Researcher: The surface this binder covers combines a helical stretch, rich in leucine and methionine, with neighbouring strands and loops bearing aromatic and charged side chains. It belongs to a bacterial nuclear transport factor 2 family protein.

The target sequence is: MSSMEAVIDAVYEVISGPKDQKRDWNRMRSLFVPGARLISVHAGKDGASEARVMSVEDYIRLAQPLMEKDGFFERESHRTVDRYGGIAQVFSTYESRHAAADAKPFQRGINSFQLLFDGHRWWVVTIYWQGEHPDLPLPKQYGG

The starting minibinder, 80 residues long, is: MEEELEEFSPEELEEIIDSTVYQVVMYFMGFNLDVDEMVEEAMERFEREFPNNLYSDEYVRRVVRRLAEEVLRELEELLQ

Here is the predicted structure of the unmutated complex.
């Protein structure tokens, strides 16, 4: 991955596909540094944020049956980037659809990417995300 | 003009709720999911999408819980 944009696009591309199509999980693995984390965040019972931390392999095991059941296509609708030397952070607003042509996504949220340039290519260090909810609408500054 | 939902069969209800439960698992994405949180989220989604359905909240909640428990058990087996 020679550019930051290419690594992010590859993440969205790898997880997207129609019902019953196995994704290229080897390509997924190749995008992340060893020890990378994938972390889902949501509001808990008391309103405080709770996180579920996964390895890349944990994510793949869980995501494969979920994404194959009804088809899953995720794309970015808005991006904000900060870069300093070999590190970057990206707030990437996502929309998820069961079919690419669906007029409305069934979910939206923000993927927060932490990225590393190692001198040759870009890597994903962490993605953590939170889904939009009626009590947590997407802000206008992030494409809401 | 919005159309009100009509009555759907128990089989159709289970198909709808199964789909809703999978969306809720995707929303929480991870291990050690809390069944009670899943049920509440799924109930909120179902009621929002089908505000005029003819099933009682109590009945729908029982179906939601049963299907949520089934999905979690299946996922736990895959994740072992």
């Amino acid at each position: 991955m020679s550019s930051m944009e290419a690594v992010i696009d590859a993440v969205y591309e790898v997880i997207s596909g129609p019902k019953d199509q196995k994704r290229d999980w080897n390509r997924m693995r190749s995008l992340f540094v060893p020890g990378a984390r994938l972390i889902s965040v949501h509001a808990g019972k008391d309103g405080a944020s709770e996180a579920r931390v996964m390895s890349v392999e944990d994510y793949i095991r869980l995501a494969q049956p979920l994404m194959e059941k009804d088809g899953f296509f995720e794309r970015e609708s808005h991006r904000t980037v900060d870069r300093y030397g070999g590190i970057a952070q990206v707030f990437s607003t996502y929309e998820s659809r069961h079919a690419a042509a669906d007029a409305k996504p069934f979910q939206r949220g923000i993927n927060s990417f932490q990225l590393l340039f190692d001198g040759h290519r870009w890597w994903v260090v962490t993605i953590y995300w939170q889904g939009e909810h009626p009590d947590l609408p997407l802000p206008k500054q992030y494409g809401g | 003009m919005e159309e009100e939902l009509e009555e759907f069969s128990p089989e159709e209800l289970e198909e709808i709720i199964d789909s809703t439960v999978y969306q809720v698992v995707m929303y929480f994405m991870g291990f050690n999911l809390d069944v009670d949180e899943m049920v509440e989220e799924a109930m909120e989604r179902f009621e929002r999408e089908f505000p005029n359905n003819l099933y009682s909240d109590e009945y729908v909640r029982r179906v939601v819980r049963r299907l949520a428990e089934e999905v979690l058990r299946e996922l736990e087996e895959l994740l072992q």

How do they meet?

Modeller: All structures and outcomes here are computational estimates, with nothing measured. The binder's first helix lies against target L66, K69, F106 and H42. The following loop reaches target S40, R52 and M54, and the third helix meets target L62 and P65. Each candidate edits the baseline, the best design so far.

Researcher: Take L33A+L79F. Binder loop residue L33 rests on target R52, and L79, in the third helix, on target R61 and L62. What happens?

Modeller: The modelled interface deteriorates sharply, and the binder has no reliable placement. Alanine may remove useful packing, or phenylalanine may crowd the target helix.

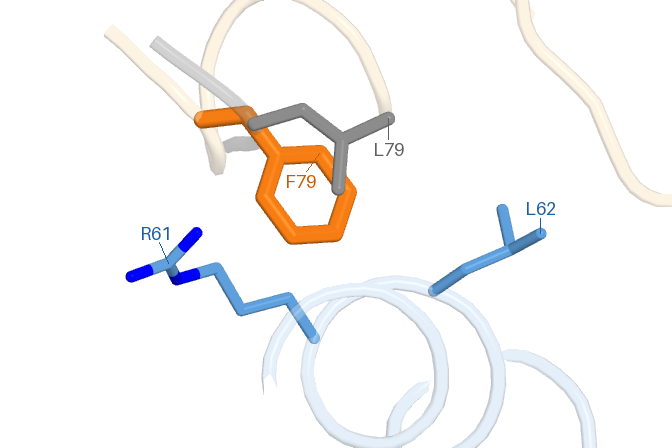
L79F is shown near target R61 and L62, with the old side chain gray, the new one orange and target residues blue. Throughout, dashed lines are the polar contacts of just the one model drawn; the text follows the consensus of the predictions, so the two can differ.

Researcher: What about F28Y+F31I? F28 ends the first helix against target H42, and loop residue F31 touches target M54 and D58. Their backbones hydrogen-bond to target S40 and R52, respectively.

Modeller: There is a large deterioration in the modelled interface. No dependable pose emerges to show whether the added hydroxyl or the lost ring is responsible.

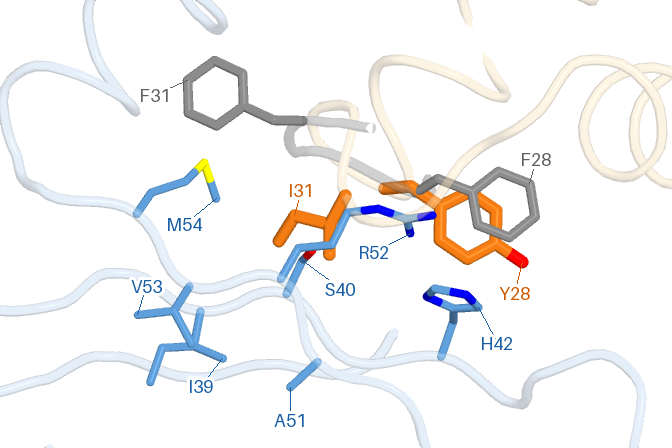
F28Y+F31I is laid onto the baseline's pose near target S40, H42, R52 and M54.

Researcher: And Q23E+V25A+M29L? In the first helix, Q23 touches target F106 and V25 touches target L66. Loop residue M29 sits among target M54, L62, A63, L66 and W129.

Modeller: The modelled interface improves, making this the baseline. E23 keeps target F106 and adds a hydrogen bond to target H98, while A25 still meets L66. L29 retains a backbone bond to target S40 and nestles against M54, Y59, L62 and A63. Binder S19 also gains a hydrogen bond to target D70. Leucine plausibly suits the hydrophobic pocket, and glutamate the histidine, but their effects cannot be separated.

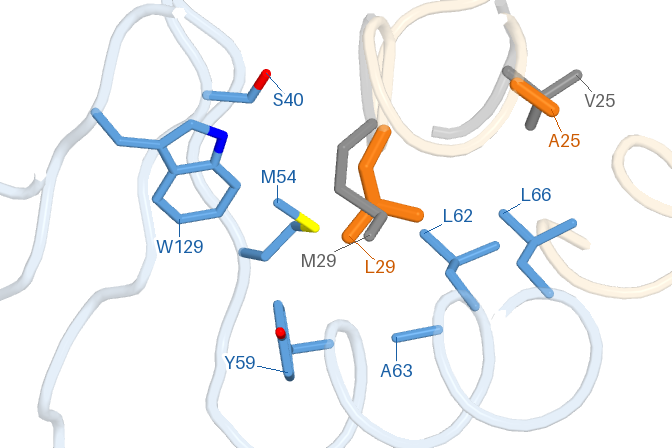
V25A and M29L appear with target M54, Y59, L62, A63 and L66.

Researcher: How does E23P+E74R+L79F fare? E23 contacts target H98 and F106, third-helix E74 grazes target P65, and L79 rests on target L62.

Modeller: The modelled interface deteriorates severely, leaving no trustworthy pose. Proline lacks the amide hydrogen needed for helical bonding, so distortion of the first helix is one possible cause.

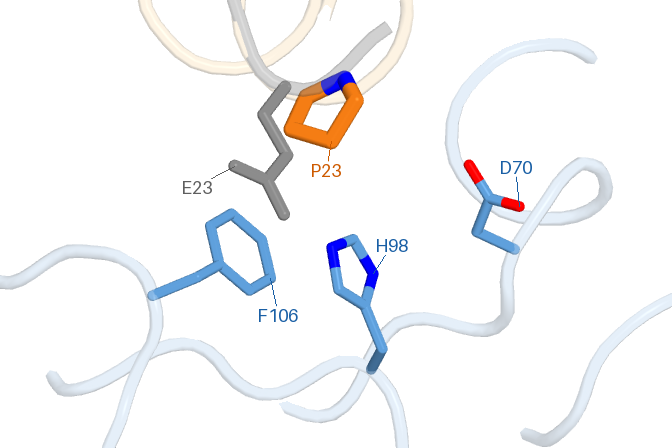
E23P is shown beside target D70, H98 and F106.

Researcher: Consider S19N+L29W+R45Y. S19 bonds to target D70, L29 fills the pocket, and second-helix R45 brushes target F106.

Modeller: Here the modelled interface deteriorates greatly. The binder's position is uncertain. Tryptophan may be too bulky for the pocket, though the other edits could contribute.

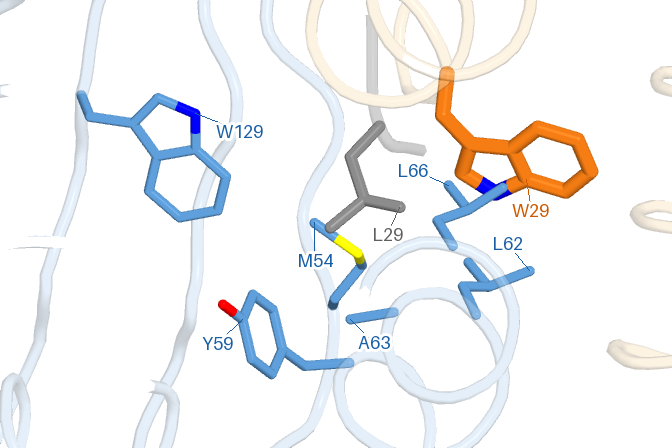
L29W is laid onto the baseline's pose among target M54, Y59, L62 and W129.

Researcher: What of E23A+E41K+L79I? E23 hydrogen-bonds to target H98, second-helix E41 to target H133, and L79 touches target L62.

Modeller: The modelled interface deteriorates markedly. The binder shifts, A23 and K41 have no stable partners, and I79 meets target D58. Losing the glutamate bonds to histidine may loosen that side of the site.

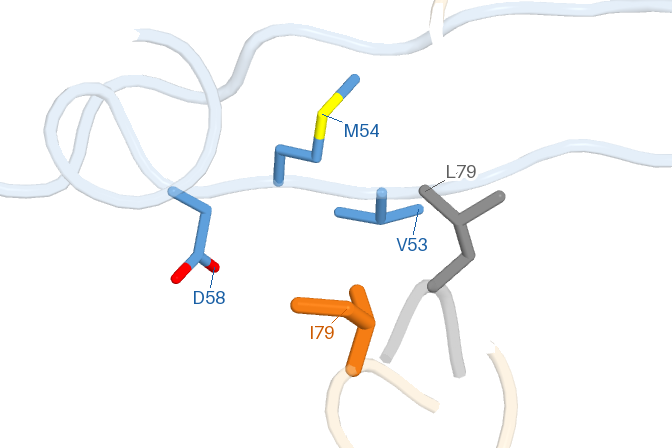
L79I appears near target V53, M54 and D58, with the old binder laid onto the new pose.

Researcher: And Y27A+F28H? First-helix Y27 lies against target H42, G131 and H133, with a backbone bond to H42, which F28 also touches.

Modeller: A steep deterioration of the modelled interface follows. H28 hydrogen-bonds to target H42, but A27 only skims target S40 and Q107. The new bond probably cannot replace the tyrosine's broad packing.

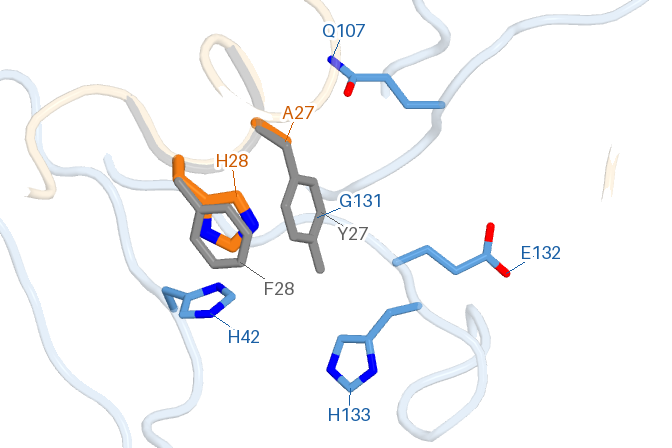
Y27A+F28H is shown with target H42, Q107, G131 and H133.

Researcher: What does D18W+F28L do? First-helix D18 forms a salt bridge with target K69, and F28 leans on target H42.

Modeller: The modelled interface deteriorates. L28 still meets target H42, while W18 finds no lasting contact. The lost charge pair or aromatic ring may matter, even though binder E74 now pairs with target K69.

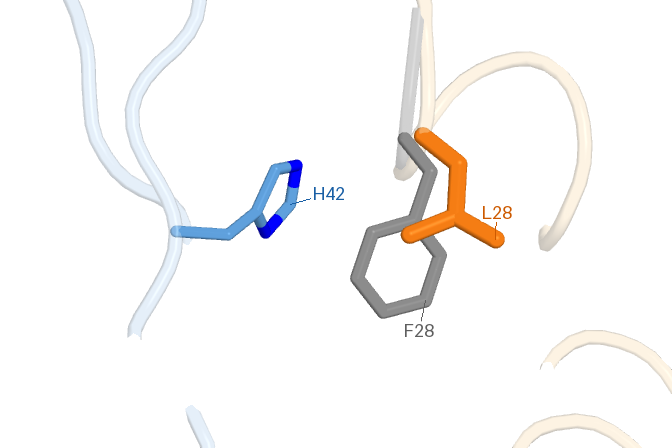
F28L is shown beside target H42.

Researcher: Take E23D+E44R+L75F. E23 contacts target H98 and F106. Second-helix E44 grazes target H133 and P134, and third-helix L75 grazes target L62 and L66.

Modeller: With these edits the modelled interface deteriorates. Yet D23 keeps the bond to target H98, R44 lies against target P134, and F75 against target L62. These contacts don't explain the result.

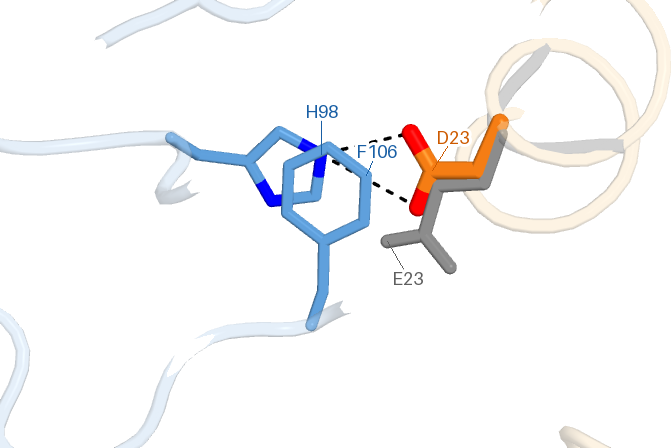
E23D appears with target H98 and F106.

Researcher: How about F28V+R45H? F28 rests on target H42, and R45 lightly touches target F106.

Modeller: The modelled interface deteriorates sharply. In a shifted pose, V28 only brushes target H42 and Q107, H45 has no stable partner, and binder Y27 moves from target H42 to F72 and F106. The phenylalanine may help hold the helix in register.

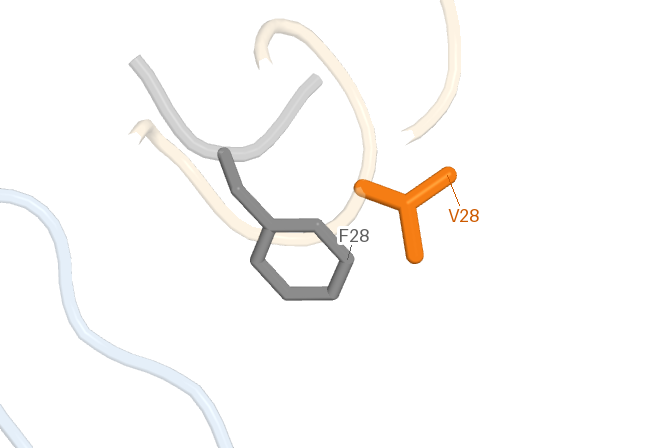
F28V is shown with the old binder laid onto the new pose and no target residue close enough to draw.

Researcher: And E74M+L78A, both in the third helix? E74 skims target P65, while L78 touches target R61 and L62 and makes a backbone bond to that arginine.

Modeller: This improves the modelled interface, and both edits carry forward. M74 settles against target P65, A78 scarcely reaches target R61, and binder L75 now rests on target L62. Methionine probably suits the nonpolar proline ring, and alanine may let the helix settle, though neither is tested alone.

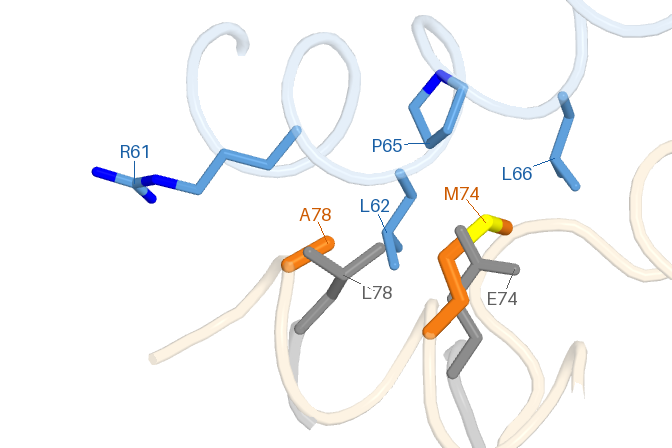
E74M+L78A appears with target R61, L62, P65 and L66.

Researcher: What about E23Q+L29Q+G30R? E23 bonds to target H98, L29 occupies the pocket, and loop residue G30 grazes target R52, M54 and L62.

Modeller: The modelled interface deteriorates greatly, with no reliable arrangement of the chains. Q23 was tolerated at the start, so likelier causes are burying a polar amide at 29 or replacing the flexible glycine with arginine near target R52.

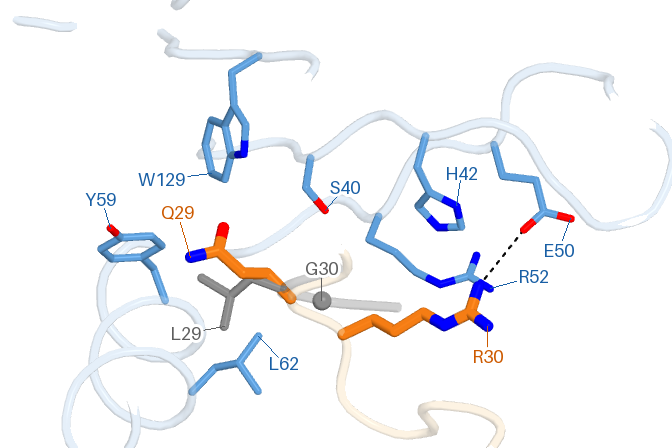
L29Q and G30R are shown near target S40, R52, Y59 and L62.

Researcher: Consider F28Q+F31Q. F28 touches target H42, and F31 now lies across target S40, V41, H42, E50 and R52.

Modeller: Deterioration of the modelled interface is severe, and the pose is uncertain. Flexible, polar glutamines probably cannot reproduce the rings' packing against the strands.

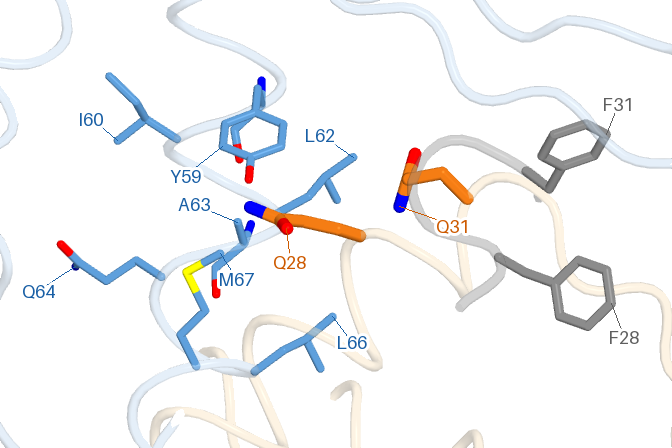
F28Q+F31Q is laid onto the baseline's pose, with target Y59, L62, A63 and L66 drawn.

Researcher: And L29I+F31T+R48W? L29 sits in the pocket, F31 covers the strands, and second-helix R48 brushes target P134.

Modeller: The modelled interface is essentially unchanged, so the baseline stays. I29 keeps the pocket contacts and adds target L66, T31 hydrogen-bonds to target H42 and touches R52, and W48 has no steady partner. Binder E37 gains a salt bridge to target K45, while Y27 loses target H42. Gains and losses may cancel.

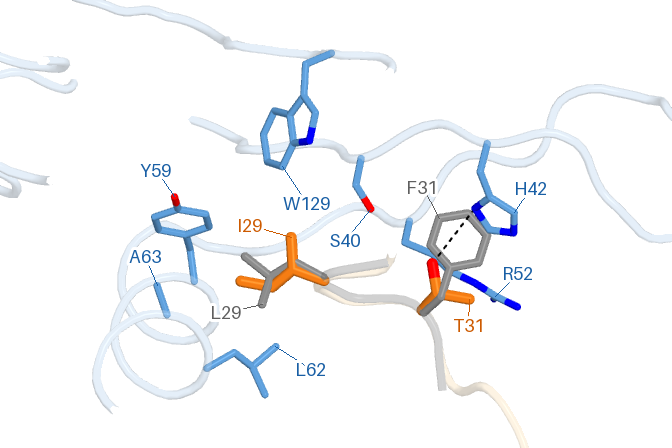
L29I and F31T appear with target S40, H42, R52, Y59 and L62.

Researcher: How does M26L+D34T+R61D fare? First-helix M26 touches target L66, M67 and F72. The binder's loop D34 and third-helix R61 have no stable target contacts.

Modeller: The modelled interface improves, and all three edits join the baseline. L26 lies against target L66, F72 and F106, while T34 and D61 remain without partners. Leucine may fit this aromatic patch better, but indirect effects of the charge changes are also possible.

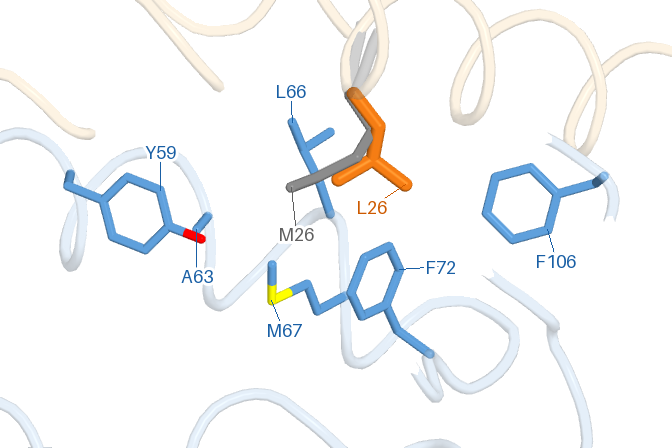
M26L is shown among target L66, M67, F72 and F106.

Researcher: What of Y22R+V64I+L75Q? First-helix Y22 rests on target L66 and K69, third-helix V64 has no steady target contact, and L75 meets target L62 and L66.

Modeller: This candidate's modelled interface deteriorates. R22 keeps those neighbours but puts positive charge beside target K69, whose salt bridge to binder D18 disappears. Q75 only grazes target L66. Repulsion and reduced hydrophobic packing may both contribute.

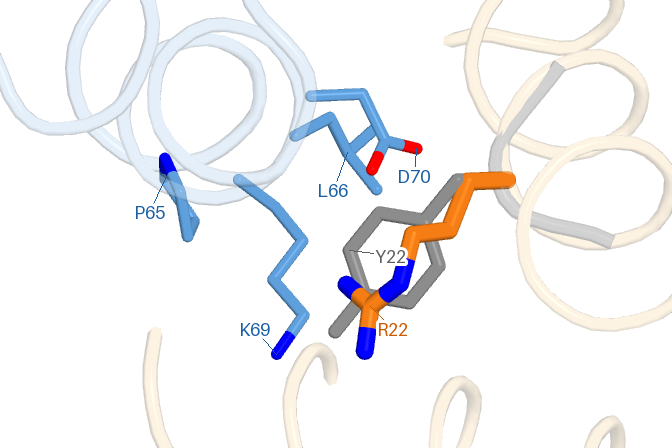
Y22R appears with target P65, L66, K69 and D70.

Researcher: And E2N+D18A+F31A? E2, near the binder's N-terminus, has no stable partner. D18 pairs with target K69, and F31 covers target S40, H42, E50, A51 and R52.

Modeller: The modelled interface deteriorates. N2 and A18 make no lasting contact, and A31 retains only target R52. The missing salt bridge and reduced strand coverage are both plausible causes.

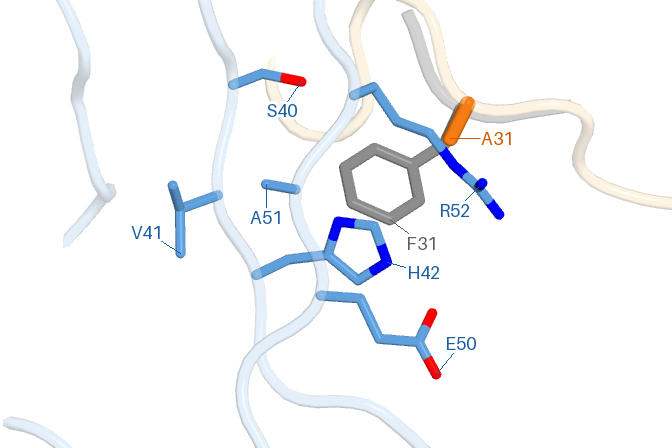
F31A is shown against target S40, H42, E50, A51 and R52.

Researcher: Which design comes out best overall?

Modeller: The one carrying Q23E+V25A+M29L, E74M+L78A and M26L+D34T+R61D. Its modelled interface improves greatly over the start and is predicted with confidence.

Its sequence is: MEEELEEFSPEELEEIIDSTVYEVALYFLGFNLTVDEMVEEAMERFEREFPNNLYSDEYVDRVVRRLAEEVLRMLEEALQ

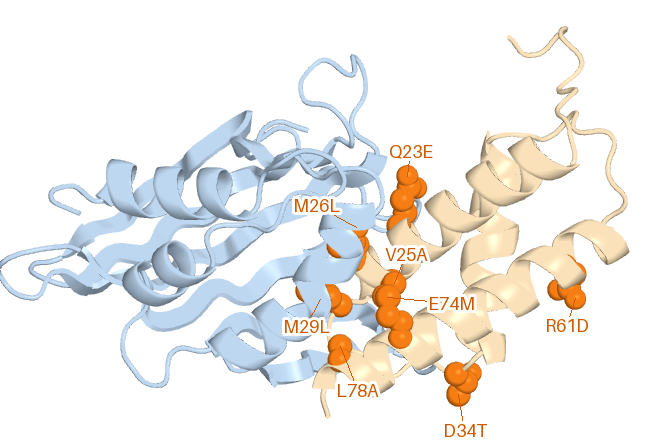
The final complex is shown with the target pale blue, the binder pale orange and side chains that differ from the start as orange spheres.

Researcher: What does this target want from a binder?

Modeller: The edits come in groups, so individual preferences are inferences. The predictions favor a core of medium-sized aliphatic side chains: binder L26 against target L66, F72 and F106, and binder L29 among target M54, Y59, L62 and A63, where isoleucine also seems tolerated. They favor aromatic binder residues Y27, F28 and F31 around target H42, although threonine at 31 appears in a candidate that holds level.

Around that core, they favor binder D18 with target K69, S19 with target D70, E23 with target H98, and an uncharged Y22 over target L66 and K69. On the binder's third helix, nonpolar M74, L75 and L79 cover the target helix around L62 and P65. Alanine suffices at binder positions 25 and 78.

The predictions argue against very bulky or polar residues at binder position 29, replacing the rings at 27 and 28, proline within the first helix, removing the acid at 18, and positive charge beside target K69.